User: The target is the HTH tetR-type domain-containing protein from Liquorilactobacillus satsumensis.

Target sequence: MTLQKQTSRHGKQLEMAILTTVWEQINKVGYQELTIKEVAQLAHTNTNTVYRHWQNKAVLVLAACAQFGPKPKNTAFQYWKAAR

Starting nanobody, numbered sequentially: QVQLAESGGGLVQAGGSLRLSCAASGRTSDLYAWGWFRQAPGKERDFVAGINLNDGTLYYADSVKGRFTITRDNYKNTLYLQMDSLKPEDTAVYYCKGLVLLSDGLRPYLVWGQGTLVTVSS

The predicted pose of the binder on its target:
């Protein structure tokens, strides 16, 4: 019974909250001004948690574009070209 | 989950041609972007050519347009870079790069090959 309410659902909720924050911030300040520290703060988490899920800023933004962009895979391709 | 392996590099005279291969293995259906980058000595790694696998659109850096061509063999899960009219400034280590988007879209990852050296002599 308890196993059916696993914490993995809370993990996805946190991941989605982080990506929502990234999307809002990138539309507000742009890619260059976006920082992991500010994203973590606004999403009510810490930078270690963000880095546990996404290895760097470029990958984090790619994930947000995939979730929220008007044409998410085309948007992700453009950031992929620039990602180091 | 996805691995990329380049081959086909070598020494070629200016004006010559060379074809690079990038073999993908693993869950290759999760690839959403696939392409080539290069790094000349003392320079940053730069985009050469790529494909958006979601819609099939091809992209080329201005410096290689008309000389380089991307093709794909879906059966072999291999991306090719045909390089014609090679110039000494094309000398670089060429890297294959991919973007993997998992089905939930939450945790994309980048994958790189190990690189293959192309030397163009004058």
């Amino acid at each position: 019974m308890t196993l059916q309410k696993q914490t993995s659902r809370h993990g996805k909720q946190l991941e989605m909250a982080i990506l929502t924050t990234v999307w809002e911030q990138i539309n507000k300040v742009g890619y260059q001004e976006l920082t992991i520290k500010e994203v973590a703060q606004l999403a009510h988490t810490n930078t270690n948690t963000v880095y546990r899920h996404w290895q760097n800023k470029a990958v984090l933004v790619l994930a947000a574009c995939a979730q929220f962009g008007p044409k998410p895979k085309n948007t992700a391709f453009q950031y992929w070209k620039a990602a180091r | 989950q996805v691995q990329l392996a380049e081959s086909g590099g070598g020494l070629v005279q200016a004006g010559g041609s060379l074809r690079l291969s990038c073999a993908a293995s693993g869950r290759t259906s999760d690839l959403y972007a696939w392409g080539w980058f290069r790094q000349a000595p003392g320079k940053e790694r730069d985009f050469v050519a790529g494909i958006n696998l979601n819609d099939g659109t091809l992209y080329y850096a201005d410096s290689v347009k008309g000389r380089f061509t991307i093709t794909r063999d879906n059966y072999k899960n291999t991306l090719y870079l045909q390089m014609d009219s090679l110039k000494p400034e094309d000398t670089a280590v060429y890297y294959c790069k991919g973007l993997v988007l998992l089905s939930d879209g939450l945790r994309p990852y980048l994958v790189w090959g190990q690189g293959t050296l192309v030397t163009v002599s004058s």

Advisor: All structures and effects here are predictions, and none rests on measured binding.

User: What happens with Y to G at position 59 and L to N at 99 in the nanobody?

Advisor: Y59, in CDR2, rests on target F77, and L99, in CDR3, on target L62 and W80. Predicted affinity decreases, and no reliable pose emerges. Both mutations remove hydrophobic surface, a likely cause.

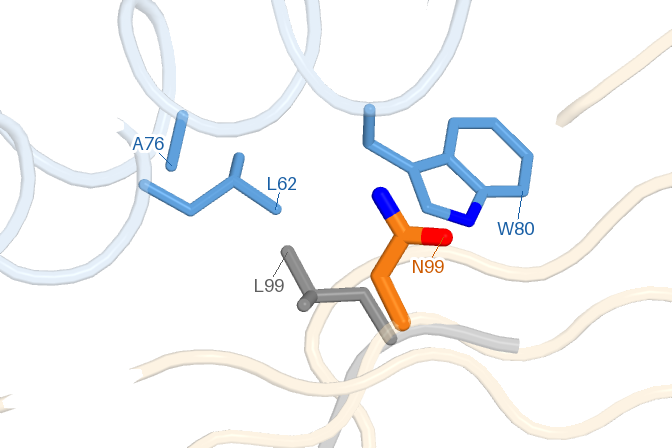
L to N at 99 (old side chain gray, new orange), overlaid on the baseline pose beside target L62, A76 and W80 (blue). The close-ups each come from a single predicted structure, whose polar contacts are dashed; the text counts only contacts that most of the models share.

User: And K to H at 97 with S to D at 103?

Advisor: In CDR3, K97 lies against target W80 and hydrogen-bonds to the W80 and A83 backbone; S103 has no steady partner. Predicted affinity increases greatly, making this the baseline. H97 packs against and hydrogen-bonds to W80, D103 stays free, and binder D46 gains a salt bridge to target R84. Histidine may suit the aromatic neighbor, though neither mutation is isolated.

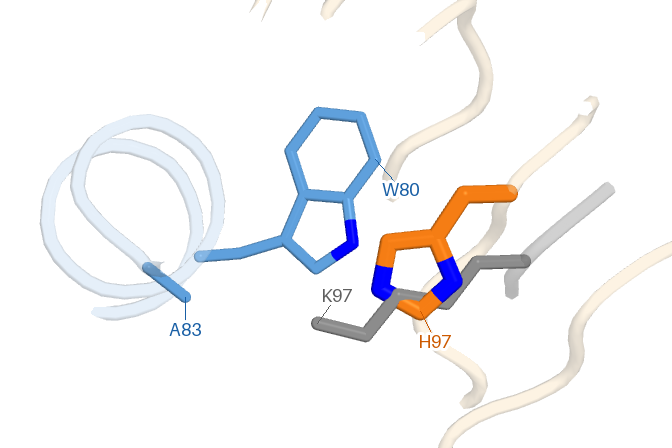
K to H at 97, with target W80 and A83.

User: N to D at 52, P to I at 108 and Y to E at 109?

Advisor: N52, in CDR2, contacts target N74 and F77. In CDR3, P108 sits on target V59, L62 and A63, while Y109 has no lasting contact. The set is predicted to be very damaging. D52 pairs with target K71, but the pose shifts, I108 loses V59, and binder A33 leaves F77. The lost packing may outweigh the salt bridge.

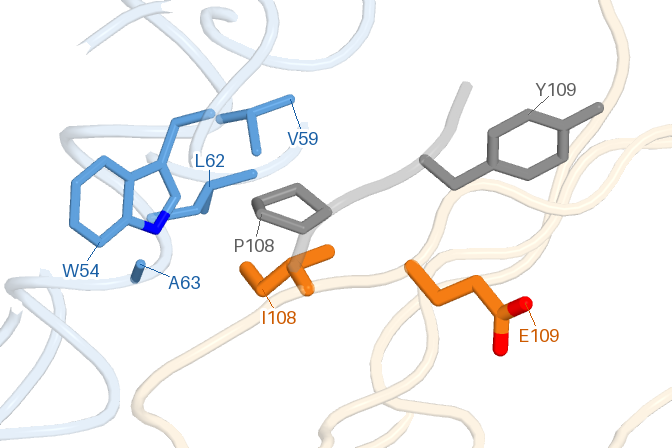
P to I at 108 and Y to E at 109, with target V59, L62 and A63.

User: A to R at 33, D to P at 55 and L to R at 106?

Advisor: A33, in CDR1, meets target F77 and W80, D55 grazes N74, and L106 contacts W54 and Q67. Predicted affinity decreases sharply, leaving no dependable pose. Arginine probably fits poorly in these nonpolar spots.

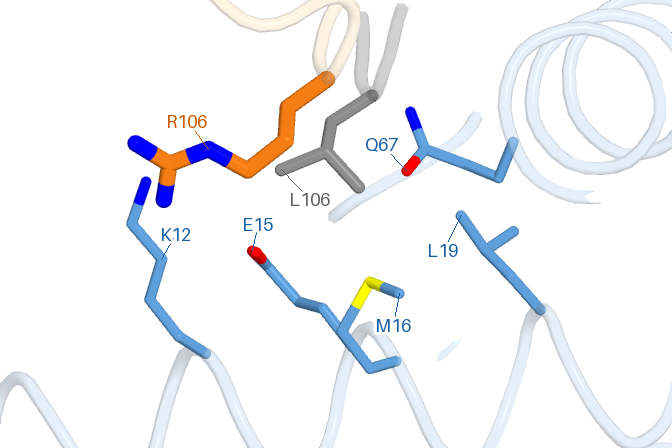
L to R at 106, overlaid on the baseline pose near target K12, M16 and Q67.

User: Y to F at 59, H to Y at 97 and R to K at 107?

Advisor: Y59 lies on target F77 and K81 and hydrogen-bonds to Q78; H97 engages W80, and R107 pairs with E15. The variant is far less likely to bind, by the model, and its placement is uncertain. Even these similar side chains may disrupt polar contacts: phenylalanine, for example, lacks tyrosine's hydroxyl.

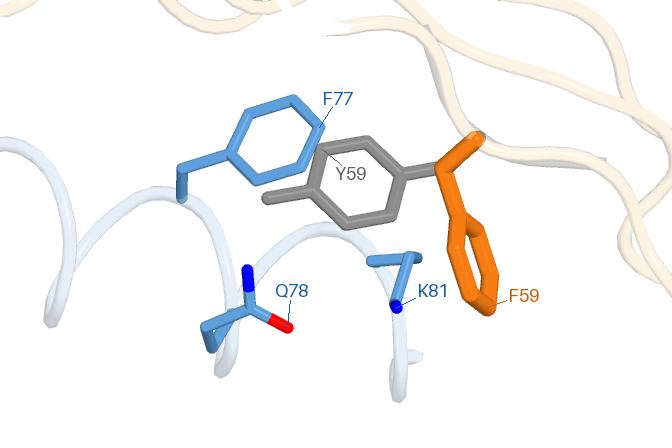
Y to F at 59, overlaid on the baseline pose with target F77, Q78 and K81.

User: N to Q at 54, H to V at 97 and P to Y at 108?

Advisor: Binder N54 leans on target K73, H97 on W80, and P108 on V59, L62 and A63. These mutations are predicted to diminish binding greatly, with no clear pose. Valine cannot supply histidine's hydrogen bond, and tyrosine may crowd the patch.

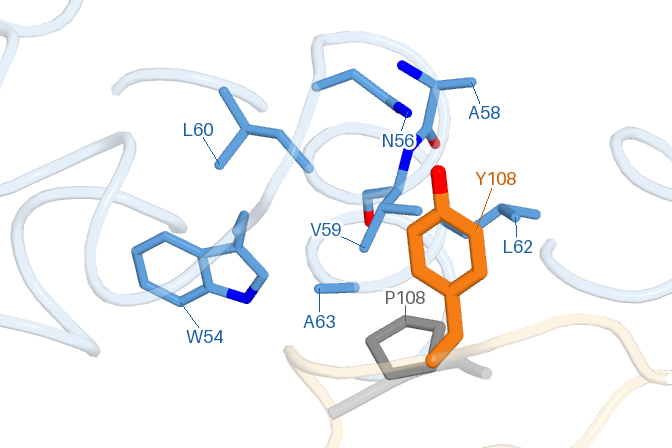
P to Y at 108, overlaid on the baseline pose near target V59, L62 and A63.

User: Y to D at 59, D to E at 104 and P to I at 108?

Advisor: Y59 covers target F77 and K81, D104's backbone bonds to Q67, and P108 occupies the V59 patch. Predicted affinity decreases steeply, and no trustworthy pose results. Losing the ring against F77 plausibly contributes.

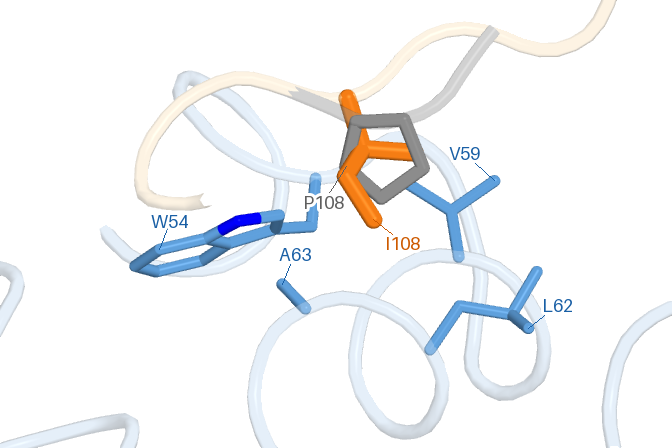
P to I at 108, with target V59, L62 and A63.

User: What about D to G at 104 with P to I at 108?

Advisor: Again, the old residues contact target Q67 and the V59 patch. This pair is predicted to be highly damaging, and the pose is unresolved. Removing proline while adding glycine may loosen CDR3.

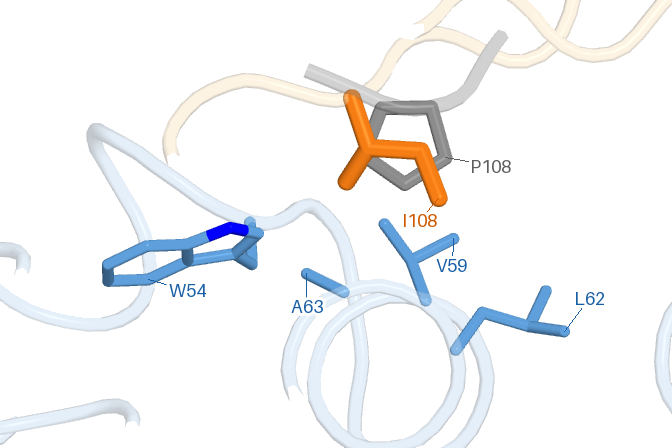
P to I at 108, beside target W54, V59, L62 and A63.

User: W to M at 34, N to D at 54 and Y to E at 109?

Advisor: W34 brushes target W80, N54 rests on K73, and Y109 has no steady partner. Predicted affinity increases, so this becomes the baseline. M34 still only brushes W80, and neither new acid holds a contact, but binder D104 gains a salt bridge to K73. Added negative charge may suit this lysine-rich target.

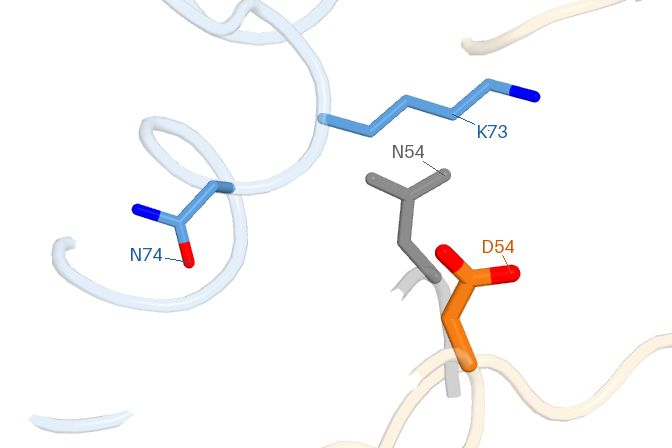
N to D at 54, with target K73 and N74.

User: A to M at 33 with P to I at 108?

Advisor: A33 touches target F77 and W80; P108 touches V59, L62 and A63. The variant is less likely to bind, by the model. I108 keeps its partners, but the pose shifts and binder residues 32, 33 and 52 all leave F77, perhaps explaining the decline.

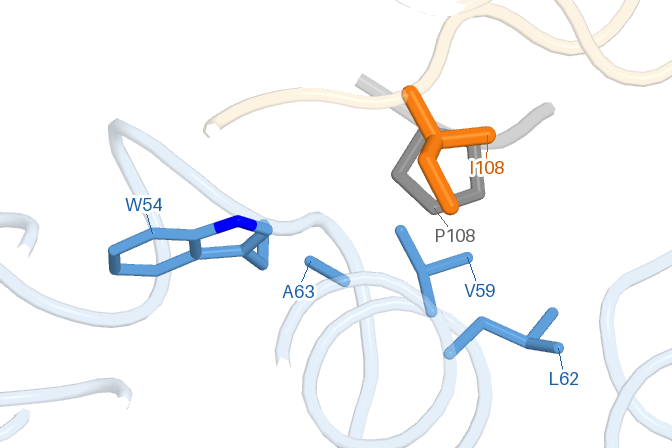
P to I at 108, against target V59, L62 and A63.

User: N to G at 52, G to E at 105 and L to P at 106?

Advisor: N52 lies against target F77, G105 skims the helix around A63, and L106's backbone bonds to W54. Predicted affinity decreases greatly. The nanobody docks differently, with P106's backbone bonding to target Y31. Proline lacks a backbone NH and glutamate needs room, so the loop probably no longer fits its site.

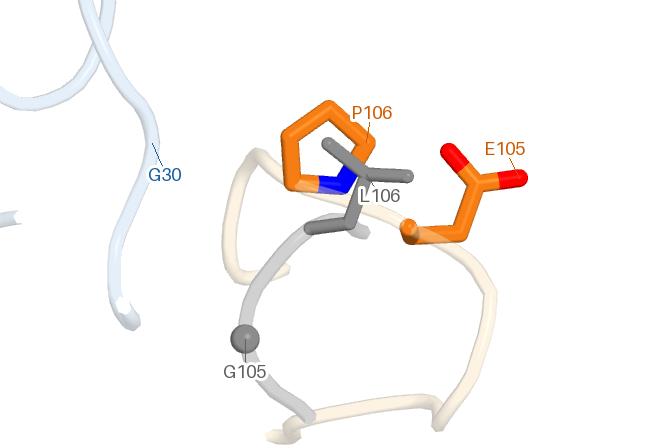
L to P at 106 and G to E at 105 near target G30, with the baseline overlaid on the new pose.

User: G to N at 98, L to F at 99 and L to I at 110?

Advisor: G98 grazes target W80, L99 packs against it, and L110 covers V59 and L62. The model predicts greatly diminished binding and cannot place the nanobody convincingly. Shape may matter here as much as hydrophobicity.

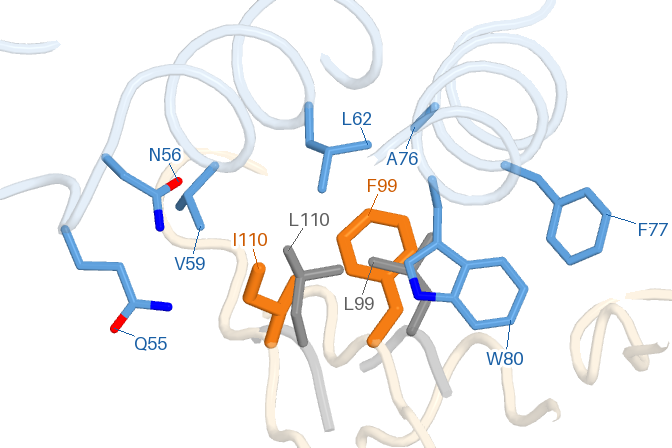
L to F at 99 and L to I at 110, with target V59, L62 and W80.

User: I to Y at 51, Y to R at 59 and L to P at 110?

Advisor: I51 lightly touches target F77, Y59 lies on F77 and K81, and L110 on V59 and L62. Predicted affinity decreases heavily, without a settled pose. Arginine may repel K81, and proline may distort CDR3.

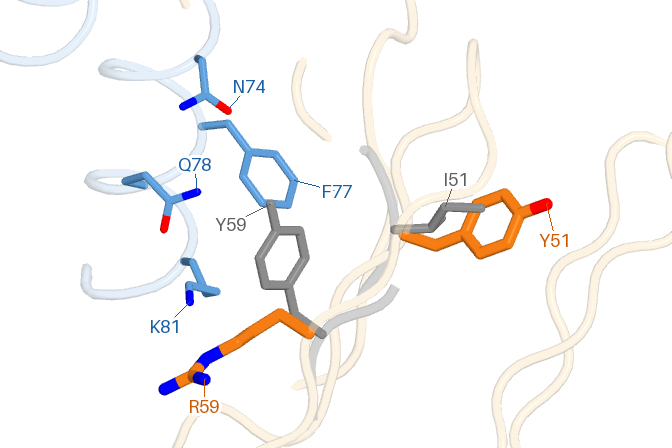
Y to R at 59 and I to Y at 51, overlaid on the baseline pose near target F77 and K81.

User: D to S at 104, G to P at 105 and L to N at 110?

Advisor: D104 bonds to target Q67 and K73, G105 skims the helix, and L110 covers V59 and L62. The combination is predicted to be severely damaging, and no credible pose appears. Losing a salt bridge, flexibility and nonpolar packing could each contribute.

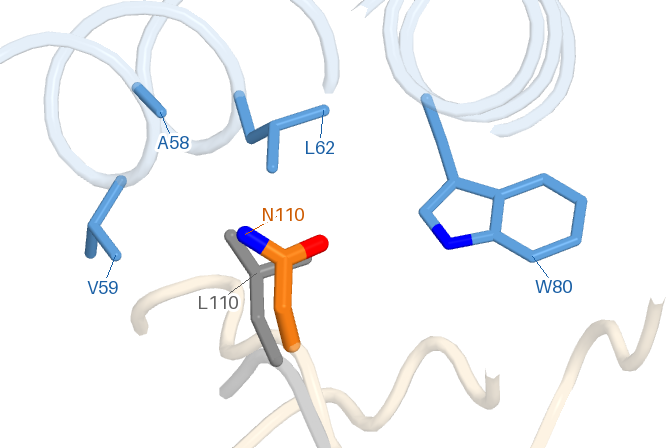
L to N at 110, overlaid on the baseline pose near target V59 and L62.

User: G to Y at 35, I to V at 51 and G to W at 98?

Advisor: Both glycines sit just within reach of target W80, and I51 of F77. The variant is much less likely to bind, by the model, with no firm pose. Large rings may fill the space W80 needs.

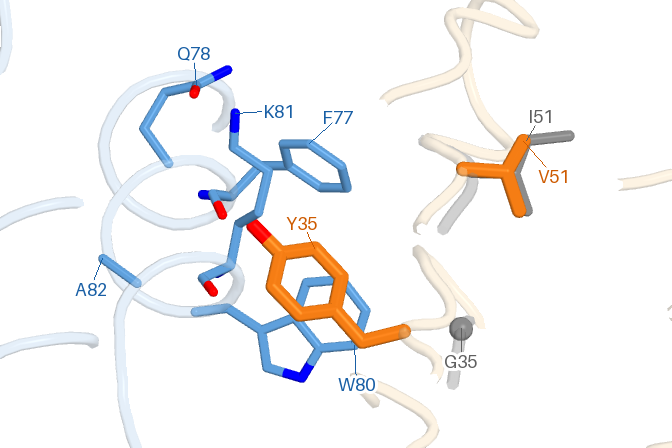
G to Y at 35 and I to V at 51, overlaid on the baseline pose near target F77 and W80.

User: A to M at 33, N to D at 52 and P to I at 108?

Advisor: A33 contacts target F77 and W80, N52 contacts F77, and P108 the V59 patch. These are predicted to boost binding and become the baseline. In a shifted pose, M33 nestles among target L62, A76, Y79 and W80, D52 pairs with K71, and binder Y32 reaches L62, A66 and K71. Only D52 separates this from the unfavorable M33 and I108 variant, so its salt bridge probably anchors the shift. Its earlier poor showing suggests it needs suitable neighbors.

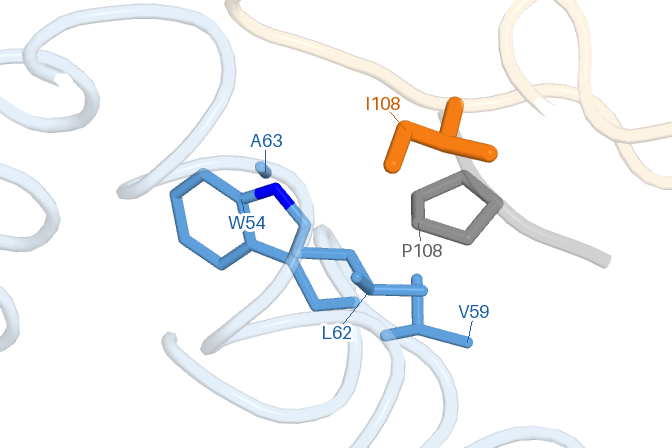
P to I at 108, alongside target V59, L62 and A63.

User: Y to I at 32, M to W at 33 and I to L at 51?

Advisor: Y32 hydrogen-bonds to target K71 and the L62 and A66 backbone, M33 fills its hydrophobic pocket, and I51 grazes W80. Predicted affinity decreases. The pose changes, putting I32 on target Y31 and W33 on V59 and L62. Lost hydrogen bonds and extra bulk are plausible causes.

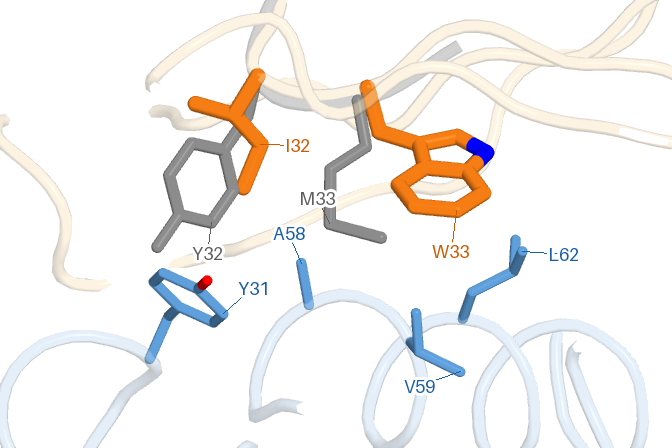
M to W at 33 and Y to I at 32 near target Y31, V59 and L62, with the baseline overlaid on the new pose.

User: Y to W at 32, L to I at 106 and I to V at 108?

Advisor: Y32 bonds to target L62, A66 and K71; L106 lies on K12, M16 and Q67, and I108 on V59, L62 and A63. The set is predicted to diminish binding greatly. W32 retains some packing but no hydrogen bonds, I106 slides toward target L19, and V108 loses L62 and A63. These losses probably add up.

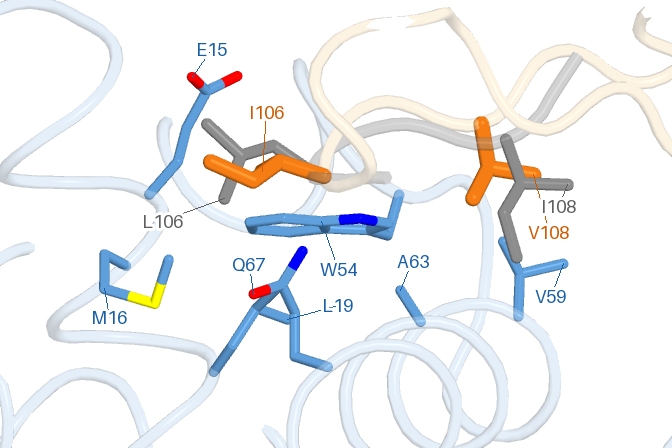
L to I at 106 and I to V at 108, with target M16, L19, W54 and V59.

User: Which design is best overall?

Advisor: The baseline carrying M33, M34, D52, D54, H97, D103, I108 and E109 is far more likely to bind than the start, by the model, and has a confidently predicted interface.

Its sequence: QVQLAESGGGLVQAGGSLRLSCAASGRTSDLYMMGWFRQAPGKERDFVAGIDLDDGTLYYADSVKGRFTITRDNYKNTLYLQMDSLKPEDTAVYYCHGLVLLDDGLRIELVWGQGTLVTVSS

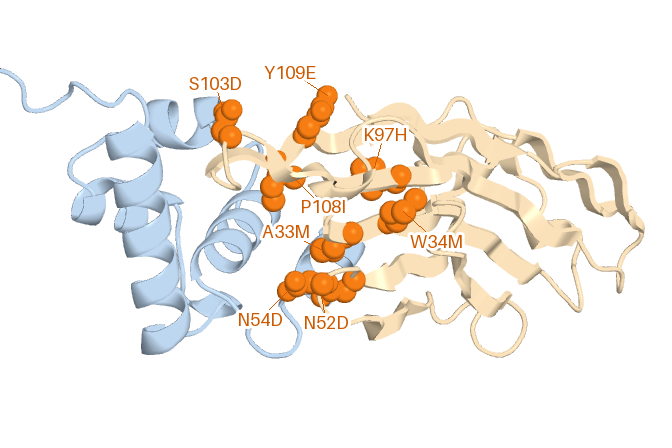
The final complex, with the target pale blue, the binder pale orange and mutated side chains as orange spheres.

User: What does this target want from a binder?

Advisor: The predictions favor nonpolar cover for target V59, L62, A63, Y79 and W80, supplied by binder M33, Y59, L99, I108 and L110, with H97 hydrogen-bonding to Y79. They favor tyrosine at 32 for its hydrogen bonds and aspartates at 52 and 54 facing target K71, with M33 and I108 helping only alongside D52. Binder residues 104 to 106 hold target Q67 and W54 through their backbone, and framework E44 pairs with target R84.

The predictions disfavor bulk at binder glycines 35, 98 and 105, proline at 105, 106 or 110, and polar replacements at packing positions. Since the mutations come in groups, most single-position lessons remain inferences.